# Editing a nanobody against CbpM

The target was the chaperone modulator CbpM from Flavobacterium: MENTELIIVEVFCAEYRVEPALIEELNEFGLIDFVQTNGQNYIHSDHLRQIEKIIQFHNELNINKEGIEVILDLLERINTANQHAKYLQDKLRLYE

The starting nanobody, numbered sequentially along its chain, was: EVQLVESGGGLVQPGGSLRLSCAASGRRASSLIRGWFRQAPGQEREFVALIFPEFGSADYSDSAKGRFTISRDNAKNTVYLQMNSLKPEDTGVYFCAAQSGLWPGSVYWGQGTQVTVSS

This is the structural model for those sequences.
Amino acid sequence: MENTELIIVEVFCAEYRVEPALIEELNEFGLIDFVQTNGQNYIHSDHLRQIEKIIQFHNELNINKEGIEVILDLLERINTANQHAKYLQDKLRLYE
Amino acid sequence: EVQLVESGGGLVQPGGSLRLSCAASGRRASSLIRGWFRQAPGQEREFVALIFPEFGSADYSDSAKGRFTISRDNAKNTVYLQMNSLKPEDTGVYFCAAQSGLWPGSVYWGQGTQVTVSS
Repeated sequence: MENTELIIVEVFCAEYRVEPALIEELNEFGLIDFVQTNGQNYIHSDHLRQIEKIIQFHNELNINKEGIEVILDLLERINTANQHAKYLQDKLRLYE
Repeated sequence: EVQLVESGGGLVQPGGSLRLSCAASGRRASSLIRGWFRQAPGQEREFVALIFPEFGSADYSDSAKGRFTISRDNAKNTVYLQMNSLKPEDTGVYFCAAQSGLWPGSVYWGQGTQVTVSS
């Protein structure tokens, strides 16, 4: 858990001009996770950039939620492969 | 989104063995780096072992090398920690973890399982 500010989902939708129904659909599908407290749904401010990208995939590129799921899985695999490569590179530097 | 459940902890004599399990559920769990950490009373949580999703590459802390083995069963989405030659110093709560690269600061933790090594 990060020491970051929480943003009310309704406020996010109003500020970013996002349909509330879309955010709810993305959450129900599992692409965006809410932080729920006191009966309110929030998102982490540190996650805004990633959420904006997901919305852009859907609204600007016309990629449906199933396609976005595939994209996010592939991006995760790329990220872990890059971390693995750095780990191996760091290990090799111990012999310099 | 990713939930982790540990099991397999318990009380064991010095020199004994335990096998910890960490079952994962949720989307993309198989694409994450998985690991084990432990925490003794009054101590900070410390790294024990990790395993990468591809090729089964694993790394260990100095205290775990040669005694512990991390492994992965992708069909069950489960990561194991086989602990042999246990010492009283291995006593603590063992947490499994999964790390996302897409969501800044997101490390998923289980609730922990107690391992106690005493005579």

All structures and binding calls here came from prediction, and none was measured.

## The loops along the target's long helix

S31->Q was evaluated for its effect on binding, and the predicted call was neutral. In CDR1, serine had hydrogen-bonded to target D73, rested against E76 and made a backbone bond to T80. Glutamine kept the D73 bond and traded the rest for packing on target R77. The starting design remained the parent sequence.

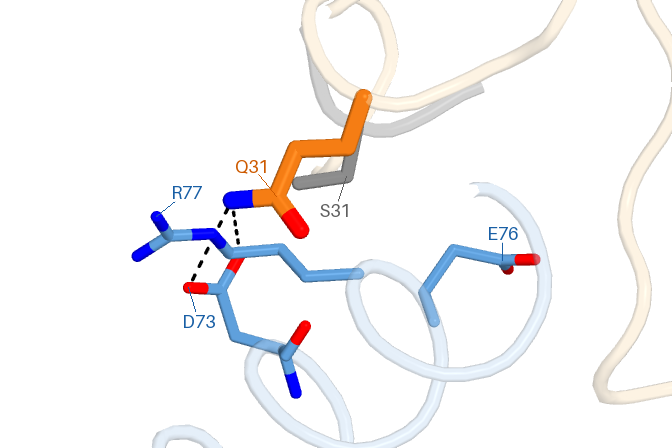
S31->Q beside target D73, E76 and R77, with the old side chain gray, the new one orange and target residues blue. Each close-up shows one of several predicted models, with close polar atoms joined by dashes; the text follows the consensus of the predictions, so the two can differ.

Carrying S106->T, the nanobody was predicted to bind no differently from the parent sequence. This CDR3 position went from grazing target H47 to hydrogen-bonding with it. The new bond apparently added little, and the edit was dropped.

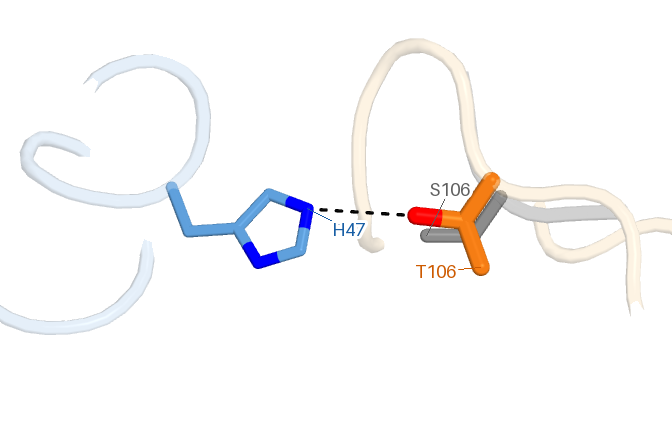
S106->T beside target H47.

Following S57->T/D59->Y, the mutant was expected to bind less tightly. In CDR2, S57 had hydrogen-bonded to target H84, and D59 had lain against target Y87. The mutant could not be placed reliably, leaving the responsible edit unclear, and both were discarded.

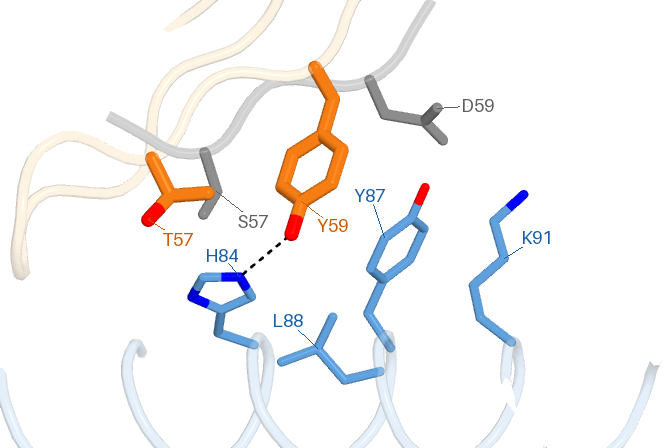
S57->T/D59->Y near target H84, Y87, L88 and K91.

Once F55->Y/L102->F was introduced, the modelled interaction strengthened. CDR2's F55 had only brushed target H84, whereas tyrosine packed against H84 and A81. In CDR3, F102 kept leucine's contacts with target L72, L75 and E76, reached Q50, and added backbone hydrogen bonds to Q50 and E76. Binder E54 also gained a salt bridge with target R77. Either edit might have been responsible, and the pair entered the parent sequence.

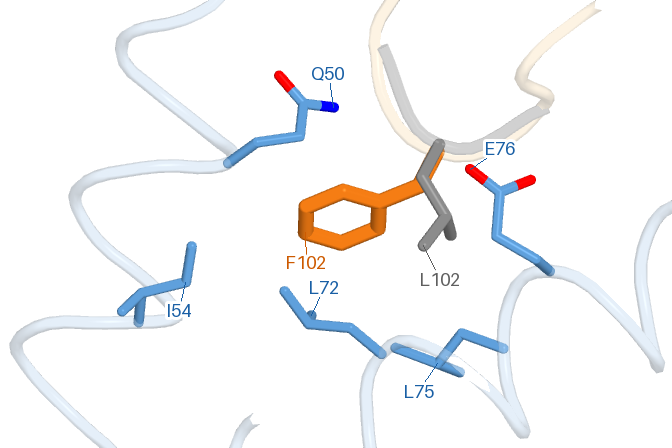
L102->F among target Q50, I54, L72, L75 and E76.

## CDR1 and its neighboring loops

L32->G/S57->K was flagged for a large predicted affinity loss. Glycine removed a CDR1 side chain that had leaned on target E76, while lysine put a long, charged chain where serine had met target H84 and Y87. Either could explain why no dependable complex emerged, and neither was kept.

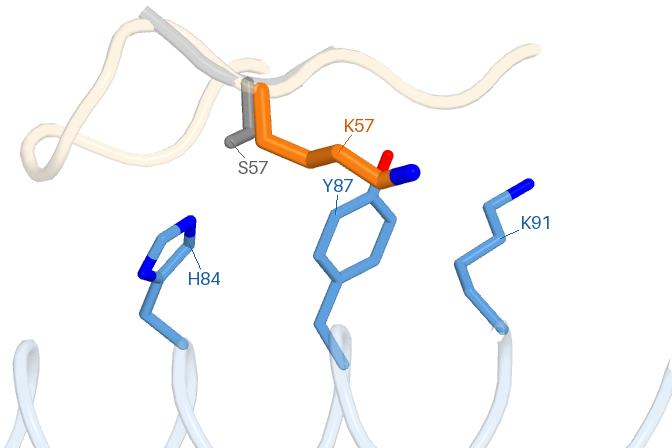
S57->K, laid onto the parent's pose, near target H84, Y87 and K91.

S31->T was assessed next, and the computed call was neutral. Threonine retained the contact with target R77 and the backbone bond to T80 but let go of D73 and E76. The D73 hydrogen bond therefore looked dispensable. Serine stayed.

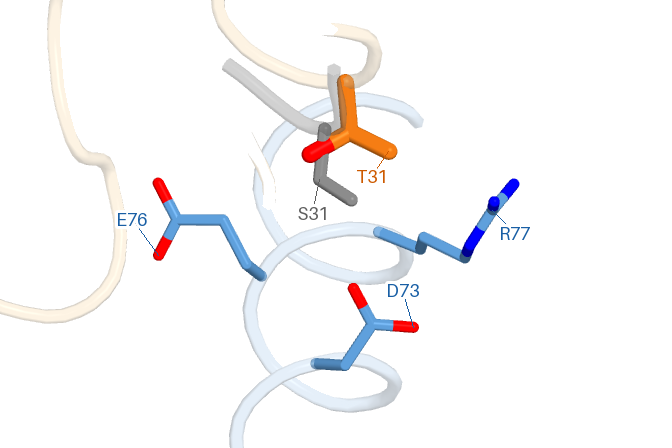
S31->T beside target D73, E76 and R77.

Carrying R28->G/G101->R, the nanobody was predicted to be a far weaker binder, and it was set aside with no convincing pose. CDR1's R28 had formed a salt bridge with target E69 and bonded to the backbone of target G30. CDR3's G101 had sat close enough to bond to target E76 through its own backbone. Lost charge pairing, crowding by the new arginine, or both may have been at fault.

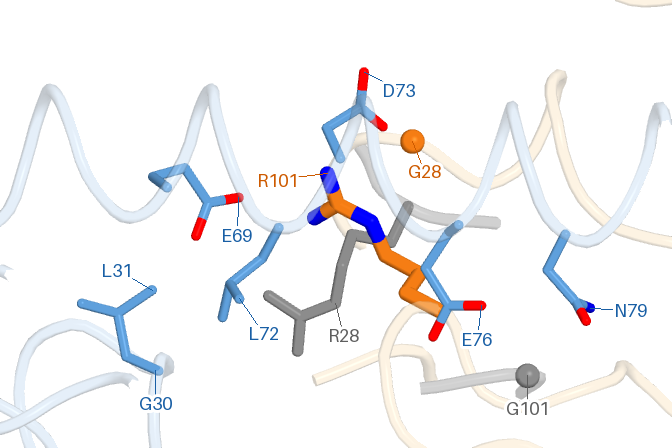
R28->G/G101->R, laid onto the parent's pose, near target G30, L31, E69, L72, D73, E76 and N79.

Following R27->Y/F52->L, the mutant was expected to bind much less tightly, and it too was dropped. R27 had supplied another CDR1 salt bridge to target E69, and CDR2's F52 had spread its ring across target Q83, H84 and Y87. With no trustworthy pose, the two changes could not be weighed separately.

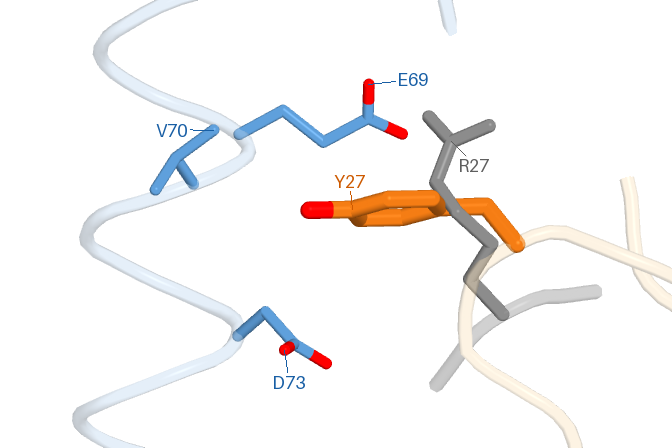
R27->Y near target E69, V70 and D73.

## CDR2, CDR1 and the helix around target H84

Once S57->T was introduced alone, the modelled interaction persisted essentially unaltered. Threonine kept a hydroxyl for the bond to target H84, although contact with Y87 lapsed. The edit was not adopted, but its tolerance suggested that the bulky D59->Y had caused the earlier pair's setback.

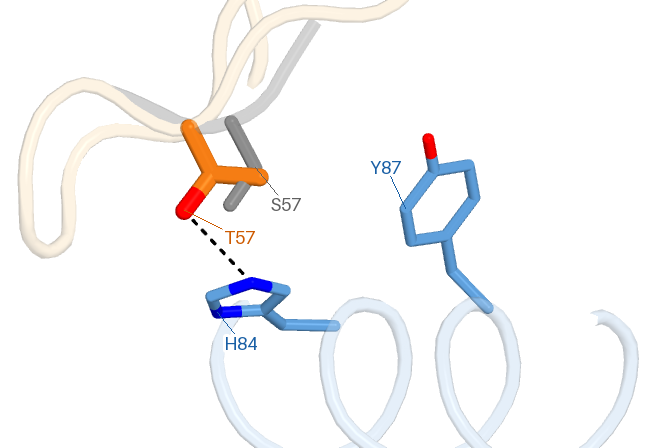
S57->T beside target H84 and Y87.

S31->R/F52->I was flagged as a possible no-op for predicted affinity. R31 formed a salt bridge with target D73 but also approached the like charge of target R77. I52 held on to target Q83 and H84 and traded Y87 for T80, while binder A58 and D59 also lost Y87. Gains and losses may have cancelled, and the parent sequence stood.

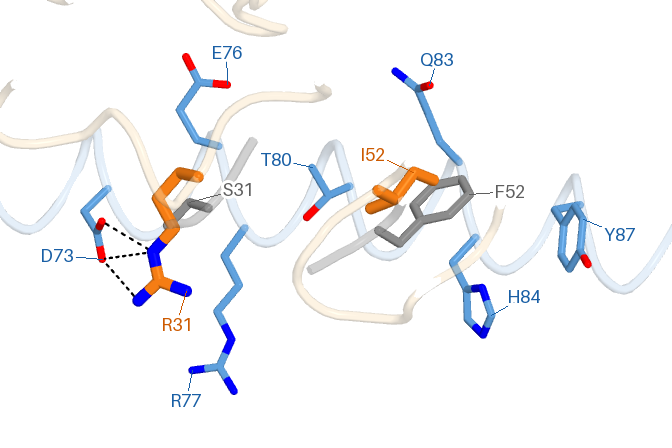
S31->R/F52->I along target D73, E76, R77, T80, Q83, H84 and Y87.

D59->S was evaluated for binding, and the predicted call was neutral. The shorter serine scarcely reached target Y87, so neither aspartate's charge nor its packing seemed essential. D59 was retained.

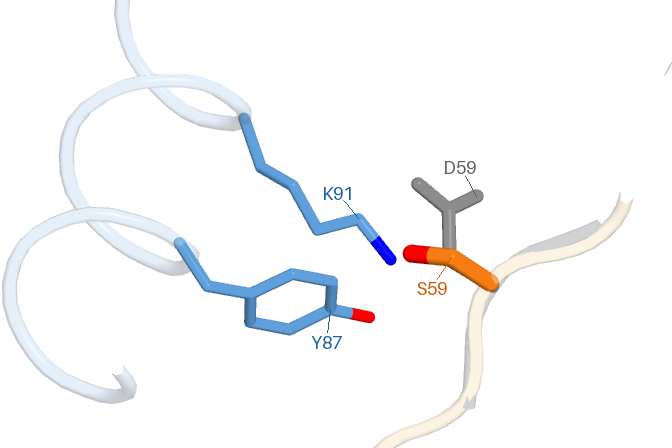
D59->S near target Y87 and K91.

Carrying S31->H/G101->R, the nanobody was predicted to be a much weaker binder. It had no credible pose and was discarded. Position 31, facing target D73 and R77, had accepted varied side chains, whereas G101->R had now featured in two severe losses. Arginine crowding the helix near target E76 was the likelier cause, though it was never tried alone.

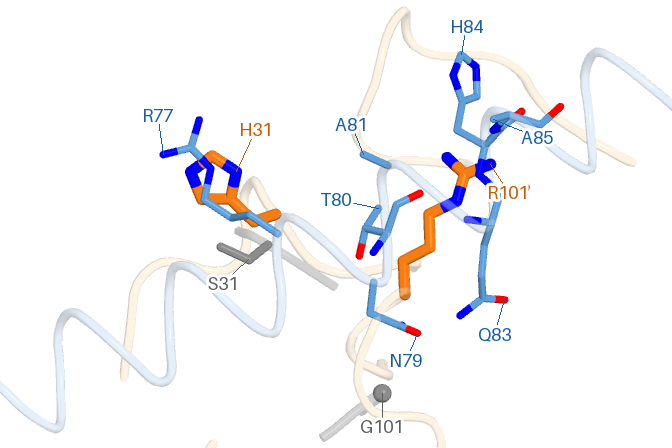
S31->H/G101->R, laid onto the parent's pose, near target R77, N79, T80, A81, Q83, H84 and A85.

Following F52->T, the mutant was expected to bind far less tightly and could not be positioned with confidence. Small, polar threonine probably could not replace the ring's cover over target Q83, H84 and Y87. Isoleucine had been tolerated in one pair while leucine had not in another, so nonpolar bulk alone seemed no guarantee. F52 stayed.

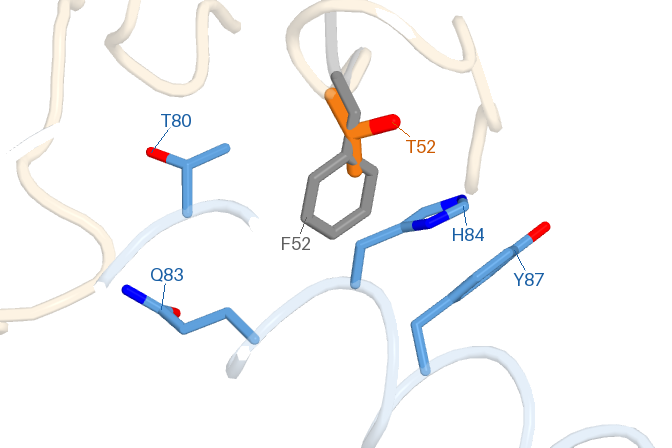
F52->T, laid onto the parent's pose, near target T80, Q83, H84 and Y87.

## CDR1 and CDR3 around target E76

Once L32->F was introduced, the modelled interaction strengthened. Both side chains packed against target E76, so the contacts did not explain the gain, although the larger ring may have filled the space better. F32 joined the parent sequence.

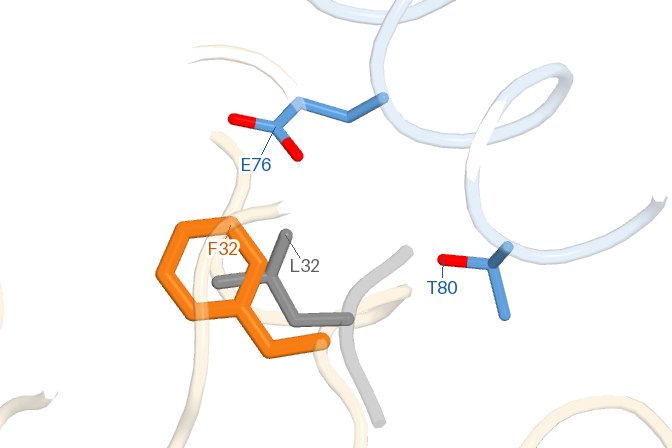
L32->F beside target E76 and T80.

I33->W/P104->Q was flagged for a predicted affinity loss. CDR1's I33 had touched target Q83, but tryptophan found no stable partner. In CDR3, proline's backbone bond to target H47 and packing on Q50 gave way to a glutamine bond with target N79. The binder shifted, drawing its R28 off target L72 and D73. Added bulk or a looser CDR3 could have been responsible, and neither edit was kept.

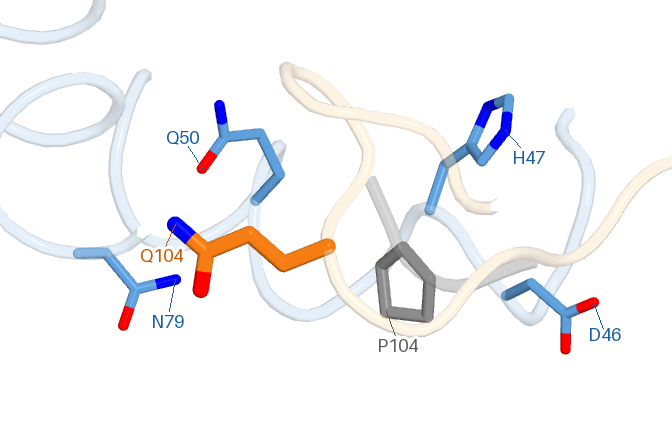
P104->Q near target D46, H47, Q50 and N79.

The reversion F102->L was evaluated, and the computed call was unfavorable. Leucine still met target L72, L75 and E76, but it lost the packing on Q50 and both backbone bonds, and binder P104 also left Q50. This isolated a contribution from phenylalanine, which probably seated CDR3 more fully between the target's helices. F102 remained.

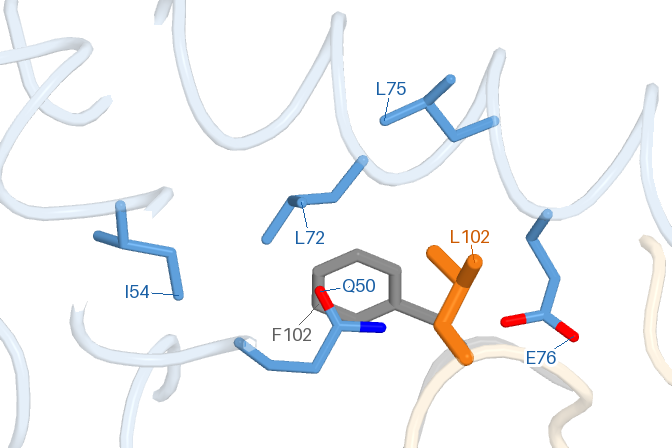
F102->L among target Q50, I54, L72, L75 and E76.

Carrying R27->P, the nanobody was predicted to bind about as well as the parent sequence. Proline gave up the salt bridge to target E69 and the backbone bond to target F29, resting instead on target G30. Binder R28 gained packing on E69, perhaps compensating. The edit was not adopted.

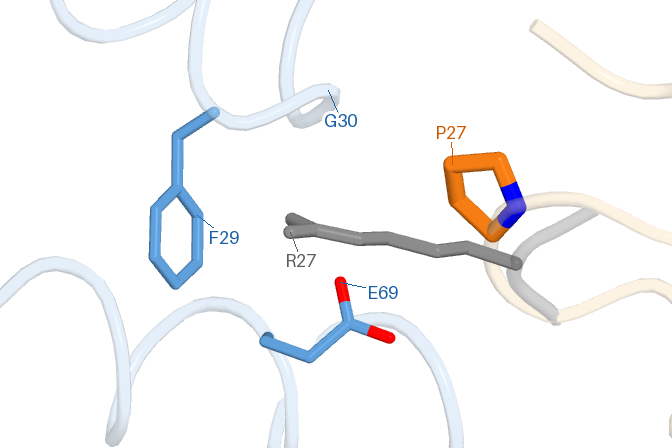
R27->P near target F29, G30 and E69.

Following V107->E, the mutant was expected to bind more tightly. Neither residue at this CDR3 position made lasting contact with the target, so the contacts offered no explanation, though an indirect effect on the loop was possible. E107 was carried forward.

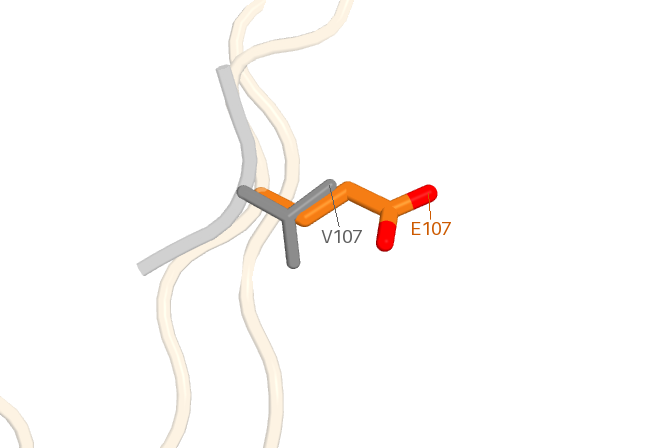
V107->E, with no target residue near enough to be drawn.

Once G101->A was introduced, the modelled interaction strengthened. Alanine preserved the backbone bond to target E76 and added packing against N79, T80 and Q83, while binder S31 lost its bond to T80. A methyl group apparently filled a gap too tight for arginine, and the edit was kept.

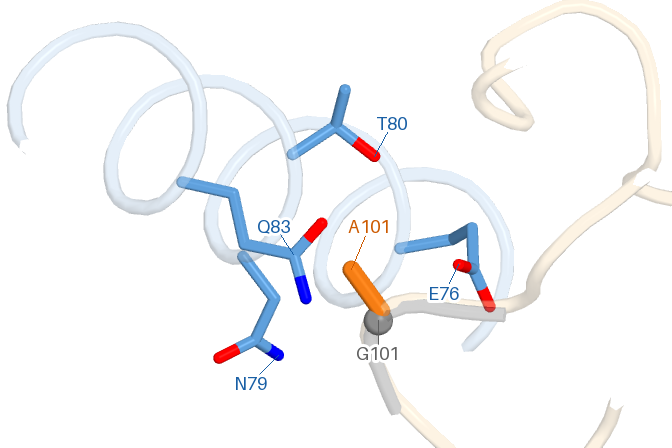
G101->A against target E76, N79, T80 and Q83.

## What the target wants from a binder

The best design combined L32->F/F55->Y/G101->A/L102->F/V107->E. It had a confidently modelled interface and was predicted to bind far better than the starting nanobody.

Its sequence was: EVQLVESGGGLVQPGGSLRLSCAASGRRASSFIRGWFRQAPGQEREFVALIFPEYGSADYSDSAKGRFTISRDNAKNTVYLQMNSLKPEDTGVYFCAAQSAFWPGSEYWGQGTQVTVSS

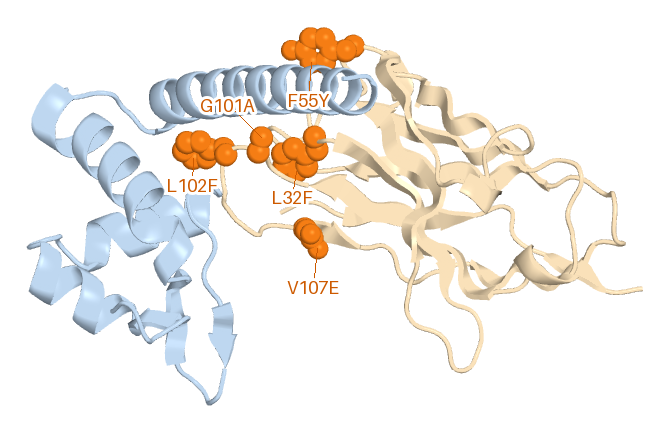
The final complex, with the target pale blue, the binder pale orange and side chains that differ from the start as orange spheres.

The predictions favored close nonpolar packing along the target's helices. In CDR3, that meant a small alanine at 101 against target N79, T80 and Q83, and phenylalanine at 102 reaching from target Q50 to L72, L75 and E76. Binder W103, never edited, covered target H47, Q50, I51 and I54, with P104 alongside. Phenylalanine was also favored at 32, against target E76, and at 52, across target Q83, H84 and Y87. Y55 beside target H84 was retained without a separate test, and E107 helped for reasons the contacts left open.

Among polar contacts, a small hydroxyl side chain at 57 suited target H84. Binder R28 paired with target E69, while R27 proved replaceable and position 31 was permissive. New polar bonds at 31 and 106 brought no clear predicted gain.

The predictions most directly discouraged threonine at 52 and leucine at 102. With less certainty, because these edits came in pairs, they also argued against arginine at 101, tyrosine at 59, lysine at 57, glycine at 28 or 32, and the combinations R27->Y/F52->L and I33->W/P104->Q.